# Reshaping a minibinder against a Streptomyces DUF4258 domain-containing protein

The starting design was a 69-residue minibinder that laid a helix, two strands and a loop against the strands and neighbouring loops of its target, a DUF4258 domain-containing protein from Streptomyces.

Target sequence: MTAEVLASEVIPPHEDRRIVIGEYEAEELIPELDVTDNADGYDLVAWLRNDQRMADGSIHVVLFVQNYSSQPVTVFVRRKPDEH

Starting binder: SKNYPFVLTIVVTPEEVDDVYDIKKQIPNVLIKAQLSTSEGRIRLTVRFKTEEDLAFFLINFERRRRLR

In silico complex, binder last:
């Protein structure tokens, strides 16, 4: 079945969202993400804003999603299954 | 899709995505799909066109914008 949903957002037409995935300690494995939507992927662009190491040593992970379509789009963020 | 037989795959920065959509506005029929699990700072777009002329128009204008950055 599907992995647990970490976040979901409804993105209005022509709008964007910044989805905070989390802050992770340096020793933690940052989860690989699976991003899906209810619009077959047309005119929806998603990308990770980087693994910035903060002053306290944590890693800040944010997903940016922009809806370039004229319809509202629901985005689901899940953890990718184990790499093994 | 079968109605959009001319396909262009490009890798762009987040800033360049706006350029892509600005050019799309000048073409009557364009489908754009992004790989939503892309690497940081690199976004793979598949752009589909009904005609070869539309693809050429897009490519010329996108390459021009890229050169001017």

From the binder's first helix, Pro14 rested on target Trp47 and Val17 on target Val45 and Tyr68. Asp18 hydrogen-bonded to that tyrosine, while Tyr21 lay against it and hydrogen-bonded to target Asp43.

Along the binder's second strand, Leu31, Ile32 and Lys33 held the target loop from Asp40 to Asp43, and Ala34 met target Val45. Binder Leu36 sat against target Val35, Leu44, Val45 and Ala46, and Ile43, on the third strand, covered target Val45 and Trp47.

All structures and binding changes here are computational predictions, not observations.

## Step 1: D18H and T38V

With these replacements, predicted interaction with the target was essentially unaffected. Binder His18 preserved the hydrogen bond to target Tyr68. In the binder's loop, Thr38 had lacked a stable partner, and valine only grazed target Ala46, Trp47 and Leu48. Neither replacement was kept.

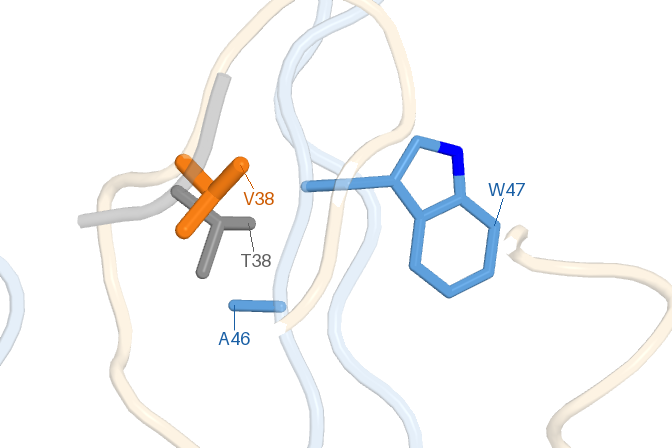
T38V near target Ala46 and Trp47, with the old side chain in gray, the new one in orange and target residues in blue. Here and below, any dashes link polar atoms that lie close in one sampled model; the description keeps to bonds found in a majority of the models.

## Step 2: E40I and G41N

Judged against the starting design, this pair improved predicted binding. Binder Glu40 had only brushed target Leu48 and Asn50, whereas isoleucine settled against both. Asn41 formed a backbone hydrogen bond with target Leu48, where glycine had made no lasting contact.

A nonpolar side chain probably suited the leucine better than a carboxylate did, and replacing glycine may have steadied the loop. The two contributions could not be separated, and both replacements were carried forward.

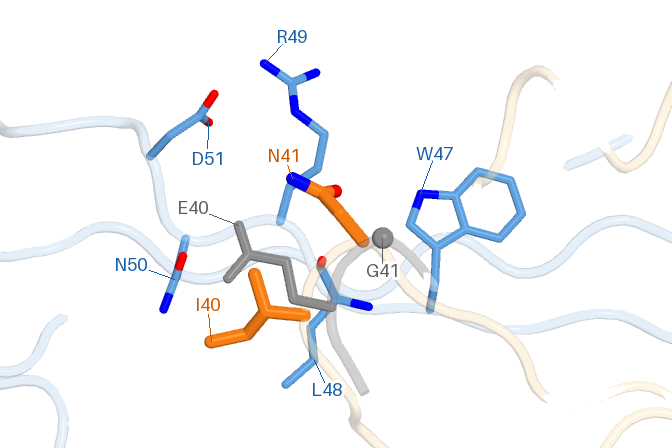
E40I and G41N beside the target stretch from Trp47 to Asp51.

## Step 3: V17M

Modelled binding after V17M was far worse than that of the best design so far. Binder Val17 had fitted against target Val45 and Tyr68, and the variant could not be placed reliably. The longer methionine may have crowded the space between helix and target. Valine stayed.

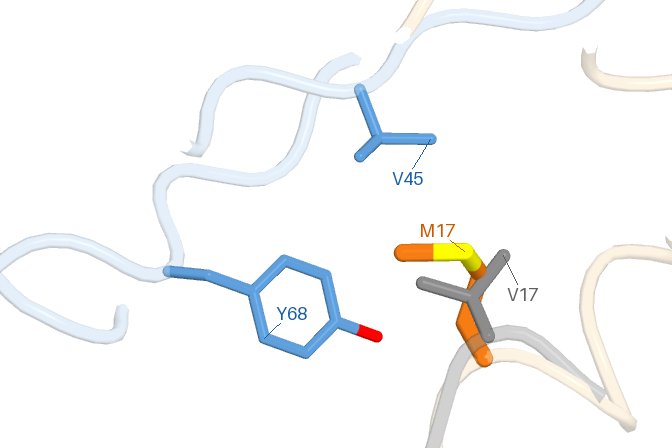
V17M laid onto the earlier design's pose, with target Val45 and Tyr68.

## Step 4: K33Y and N41Y

The computed effect of this pair was roughly neutral. Binder Tyr33 still leaned on target Tyr42 but lacked the lysine's contact with Gly41 and its hydrogen bond to the Asp40 backbone. Binder Tyr41 lost the backbone bond to target Leu48, and Ile40 left target Asn50.

Binder Ser37 picked up a backbone bond to Leu48, which perhaps offset these losses. The pair was not retained.

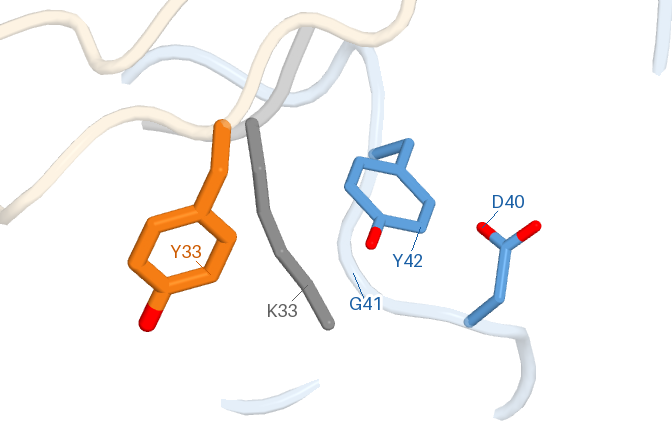
K33Y next to target Asp40, Gly41 and Tyr42.

## Step 5: I43V

Under I43V, predicted binding was about the same. Valine covered target Val45 and Trp47 as isoleucine had, suggesting that a slightly smaller branched side chain was enough on the binder's third strand. Ile43 remained.

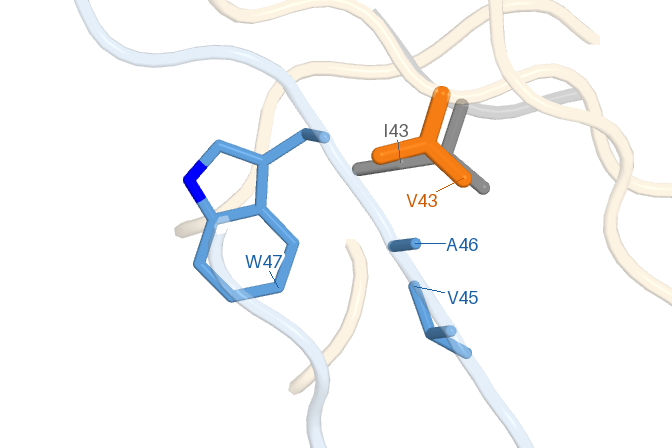
I43V against target Val45, Ala46 and Trp47.

## Step 6: D18A

With D18A, the modelled interaction was neither favoured nor disfavoured. Alanine gave up the helix's hydrogen bond from this position to target Tyr68 and scarcely reached the ring. Elsewhere, binder Ser39 gained a backbone bond to target Leu48, while Leu36 came off target Ala46. The Asp18 bond seemed dispensable, or at least easily compensated, but the design stayed as it was.

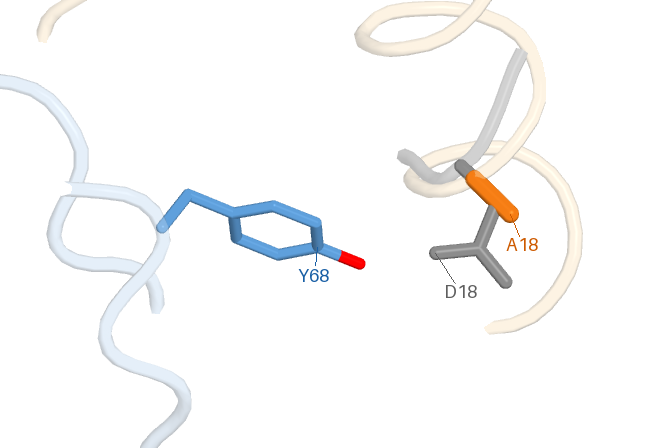
D18A beside target Tyr68.

## Step 7: P14A and D18V

Compared with the best design so far, these replacements sharply diminished predicted binding. Binder Pro14 had rested on target Trp47 and Asp18 had bonded to target Tyr68, but the variant gave no trustworthy arrangement.

Earlier tolerance of histidine and alanine at position 18 cast suspicion on losing the proline. However, valine is a poor helix former and could also have contributed. Both were discarded.

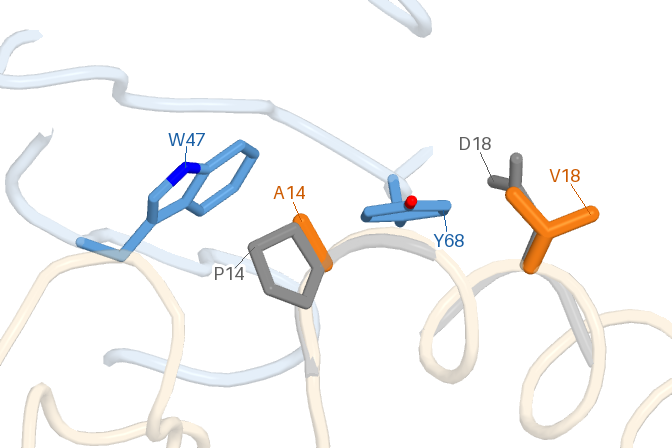
P14A and D18V superimposed on the earlier design's pose, with target Trp47 and Tyr68.

## Step 8: L36V

Binding after L36V was predicted to be worse than that of the best design so far. In that design, binder Leu36 lay on target Ala46, and valine touched both Ala46 and Val35. The contacts therefore did not explain the decline. Leucine was retained.

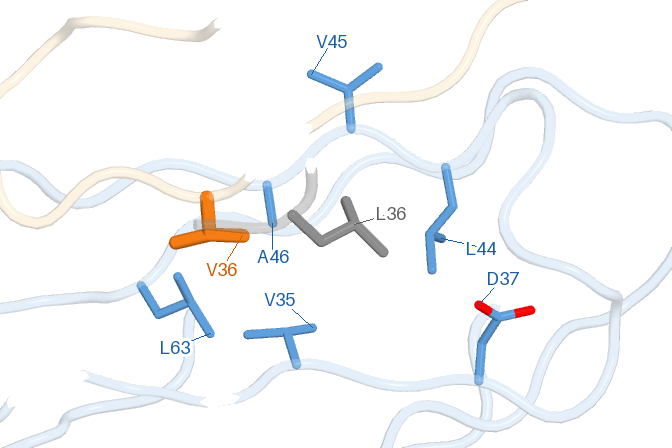
L36V among target residues including Val35, Leu44 and Ala46.

## Step 9: I32A and I40V

The computed effect of this pair was strongly unfavourable, and no dependable complex emerged. Binder Ile32 had shared a backbone hydrogen bond with target Asp43, while Ile40 had covered target Leu48 and Asn50. Alanine can make the same backbone bond but may have weakened the strand, and valine offered less surface in the loop. Either could have been responsible, and neither was kept.

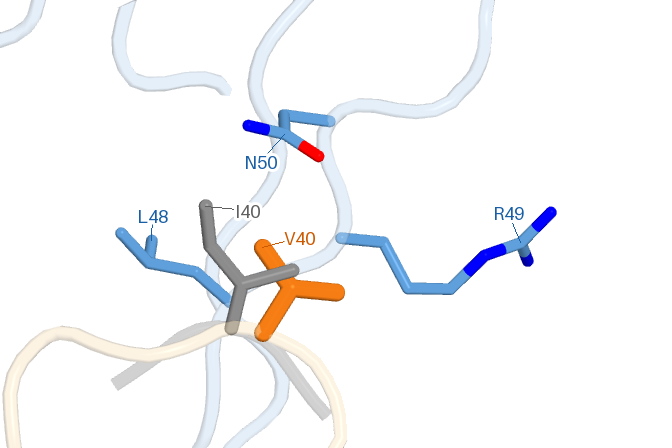
I40V laid onto the earlier design's pose, near target Leu48, Arg49 and Asn50.

## Step 10: R42M

Under R42M, expected binding hardly changed. Both arginine and methionine merely skimmed target Trp47 from the binder's loop, so the charge apparently mattered little there. Arg42 stayed.

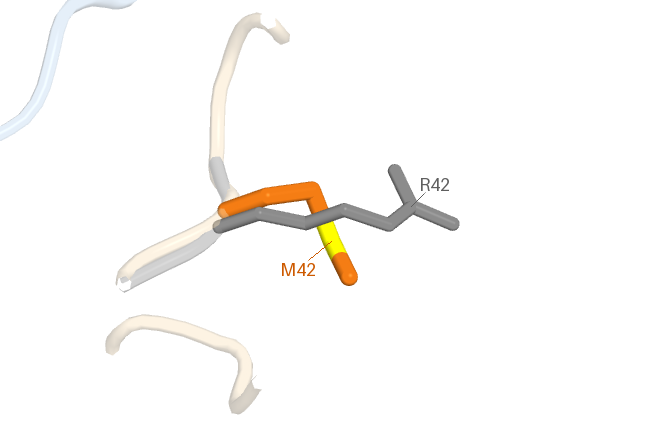
R42M, with no target residue close enough to be drawn.

## Step 11: T38V

With T38V alone, interaction with the target was predicted to be favoured. Binder Thr38 had only grazed target Glu32. Valine nestled among target Leu33, Val35, Ala46, Leu48 and Leu63 and made a backbone hydrogen bond with Leu33. Binder Leu36 and Ser39 gained backbone bonds to target Val35 and Leu48 respectively, although Ala34 left target Val45 and Leu36 left target Ala46.

Exchanging a hydroxyl for a methyl plausibly let the loop settle into this hydrophobic patch. The same replacement had brought no gain in step 1, where it came with D18H and preceded Ile40 and Asn41, so its value appeared to depend on context. This time it was carried forward.

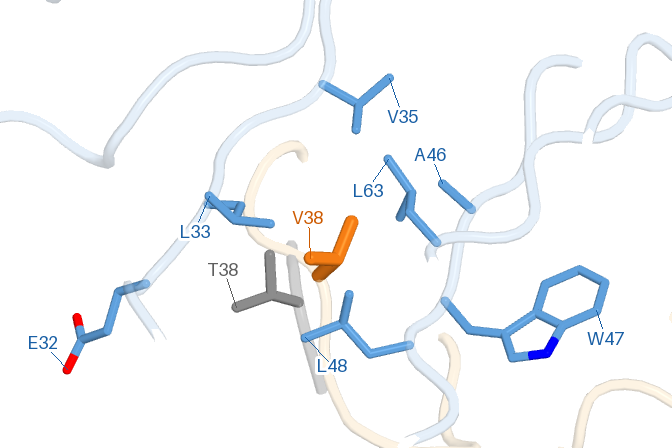
T38V with target residues including Leu33, Val35, Ala46, Leu48 and Leu63.

## Step 12: N41F

Judged against the best design so far, N41F reduced modelled binding. Binder Asn41's backbone bond to target Leu48 disappeared, and phenylalanine made only glancing contact with target Arg49 and Asp51. Binder Val38 lost its hold on target Leu33, and Leu36 its backbone bond to target Val35.

New side-chain contacts with target Val35, Val45 and Arg49 apparently did not repay the disturbed backbone pairing. Asn41 was retained.

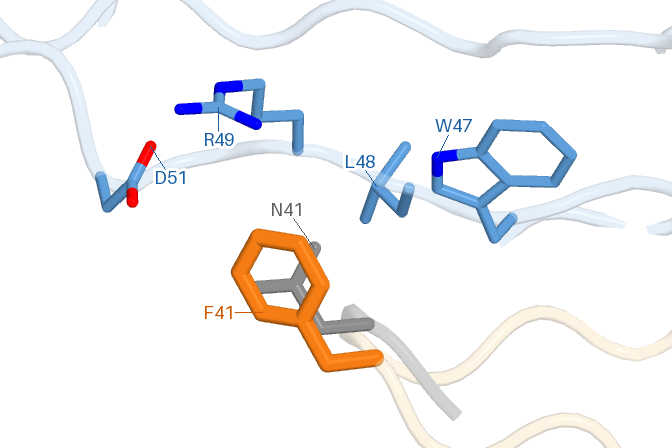
N41F near target Trp47, Leu48, Arg49 and Asp51.

## Step 13: V38L

Predicted binding after V38L fell below that of the best design so far. Leucine reached the same hydrophobic residues as valine, but the binder's backbone bonds to target Leu33 and Val35 were lost, and Ile40 came away from target Leu48. The longer side chain probably propped the loop off the surface. Val38 stayed.

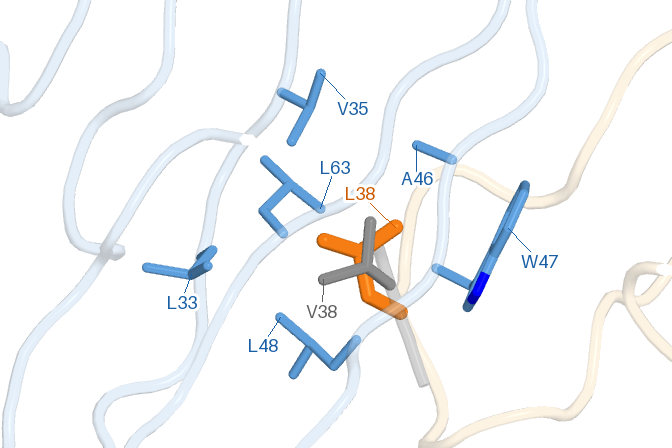
V38L among target Leu33, Val35, Ala46, Trp47, Leu48 and Leu63.

## Step 14: I43W

The computed effect of I43W was severely unfavourable. Binder Ile43 had lain across target Val45 and Trp47, and the variant had no convincing placement. Since valine had been tolerated, the likeliest reading was that an indole ring needed more room than this site offered. Tryptophan was dropped.

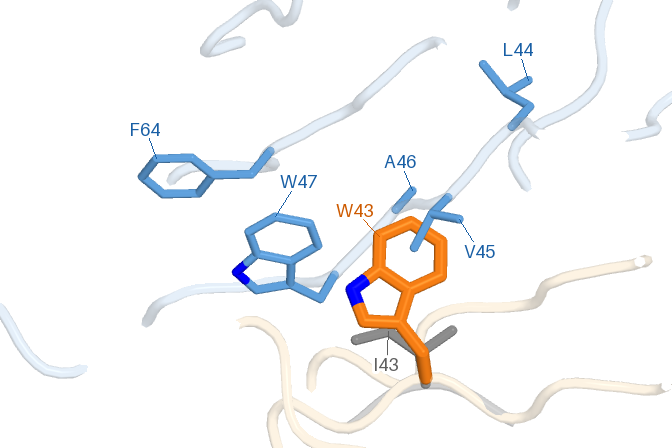
I43W overlaid on the earlier design's pose, with target residues including Val45, Trp47 and Phe64.

## Step 15: I32V

Under I32V, predicted binding was practically unaffected. The binder's backbone bond to target Asp43 survived, consistent with valine and isoleucine both being beta-branched residues that suit strands. Ile32 remained.

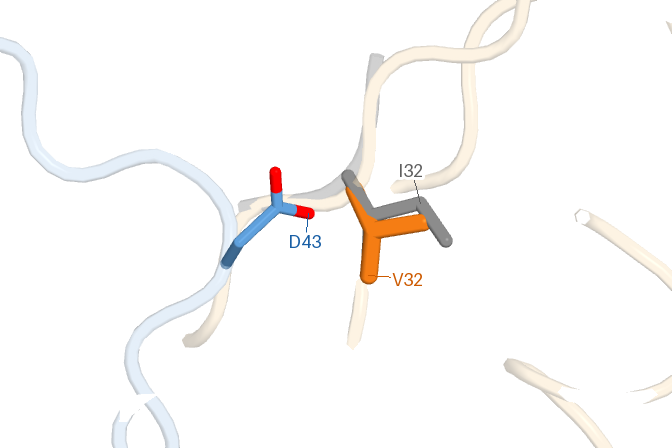
I32V beside target Asp43.

## Step 16: L36K

With L36K, the modelled interaction became more favourable. Lysine kept the backbone bond that binder Leu36 had made to target Val35 and added contacts with target Asp34 and Thr36. A long side chain ending in a positive charge probably suited these polar neighbours, particularly the aspartate, although no salt bridge was identified. Lys36 was carried forward.

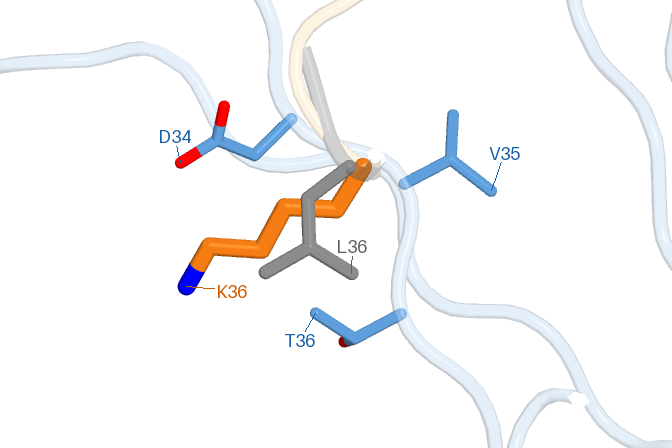
L36K alongside target Asp34, Val35 and Thr36.

## Step 17: K33N

Relative to the best design so far, K33N greatly weakened predicted binding and left the binder's position uncertain. Binder Lys33 had stretched along target Gly41 and Tyr42 and hydrogen-bonded to the Asp40 backbone. Tyrosine had been tolerated without that bond in step 4, albeit alongside N41Y, so asparagine may simply have been too short to cover Tyr42. Lysine stayed.

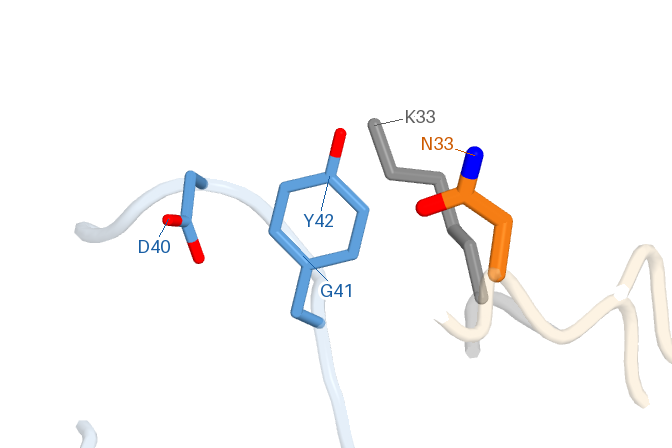
K33N laid onto the earlier design's pose, with target Asp40, Gly41 and Tyr42.

## Step 18: V17A and L31Y

Expected binding after these replacements was far below that of the best design so far, with no reliable structure for the complex. Alanine may have left a gap where binder Val17 had met target Val45 and Tyr68. Alternatively, tyrosine may have crowded target Tyr42, which binder Leu31 had rested on. Neither was tested alone, and both were discarded.

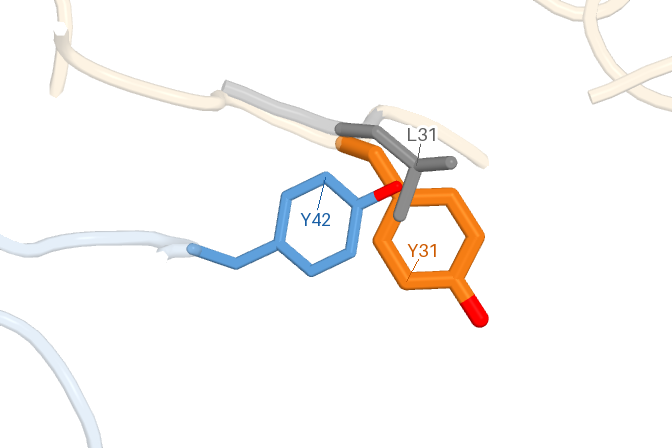
L31Y superimposed on the earlier design's pose, beside target Tyr42.

## Step 19: K36A

The predicted effect of K36A was strongly unfavourable, and the variant could not be positioned with confidence. Binder Lys36 had touched target Asp34 and Thr36 while bonding to the Val35 backbone. Together with the earlier decline for valine, this suggested that side-chain length mattered here, though those contacts alone hardly explained so large a drop. Lys36 was kept.

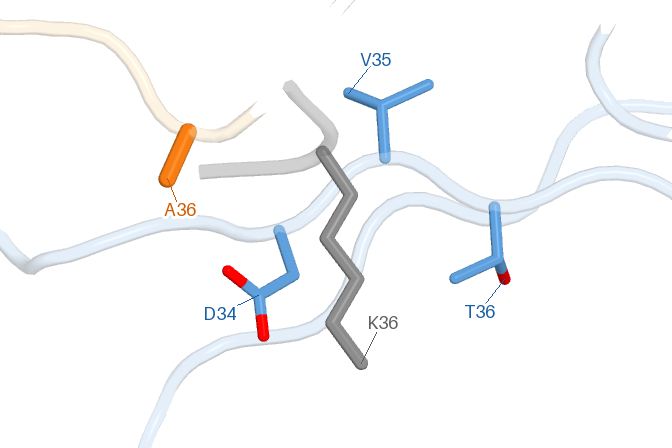
K36A overlaid on the earlier design's pose, with target Asp34, Val35 and Thr36.

## The resulting design

The best design overall combined L36K, T38V, E40I and G41N, all in one binder loop. It was predicted to bind far better than the start, with a confidently modelled interface.

Final binder: SKNYPFVLTIVVTPEEVDDVYDIKKQIPNVLIKAQKSVSINRIRLTVRFKTEEDLAFFLINFERRRRLR

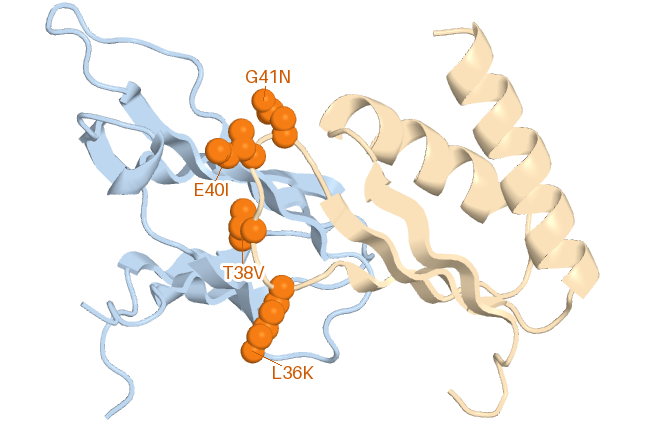
The whole final complex, with the target in pale blue, the binder in pale orange and side chains that differ from the start as orange spheres.

## What this target wants from a binder

The predictions favoured a binder loop whose backbone paired with target Leu33, Val35 and Leu48. Within it, they preferred a compact valine at 38 for the hydrophobic patch, a long lysine at 36 beside target Asp34 and Thr36, and Ile40 with Asn41 near target Leu48. Short side chains at 36, leucine at 38 and phenylalanine at 41 were the choices to avoid.

Elsewhere on the binder, they favoured keeping Val17 against target Val45 and Tyr68, isoleucine or valine at 43 over target Val45 and Trp47, a beta-branched residue at 32, and enough length at 33 to reach target Tyr42. Methionine at 17, tryptophan at 43 and asparagine at 33 each carried a large predicted cost.

Binder Pro14 and Leu31 looked worth preserving, though they were only changed in paired replacements, and Tyr21 held its contacts but was never varied. Position 42 accepted methionine and position 18 accepted alanine or histidine, with no predicted gain.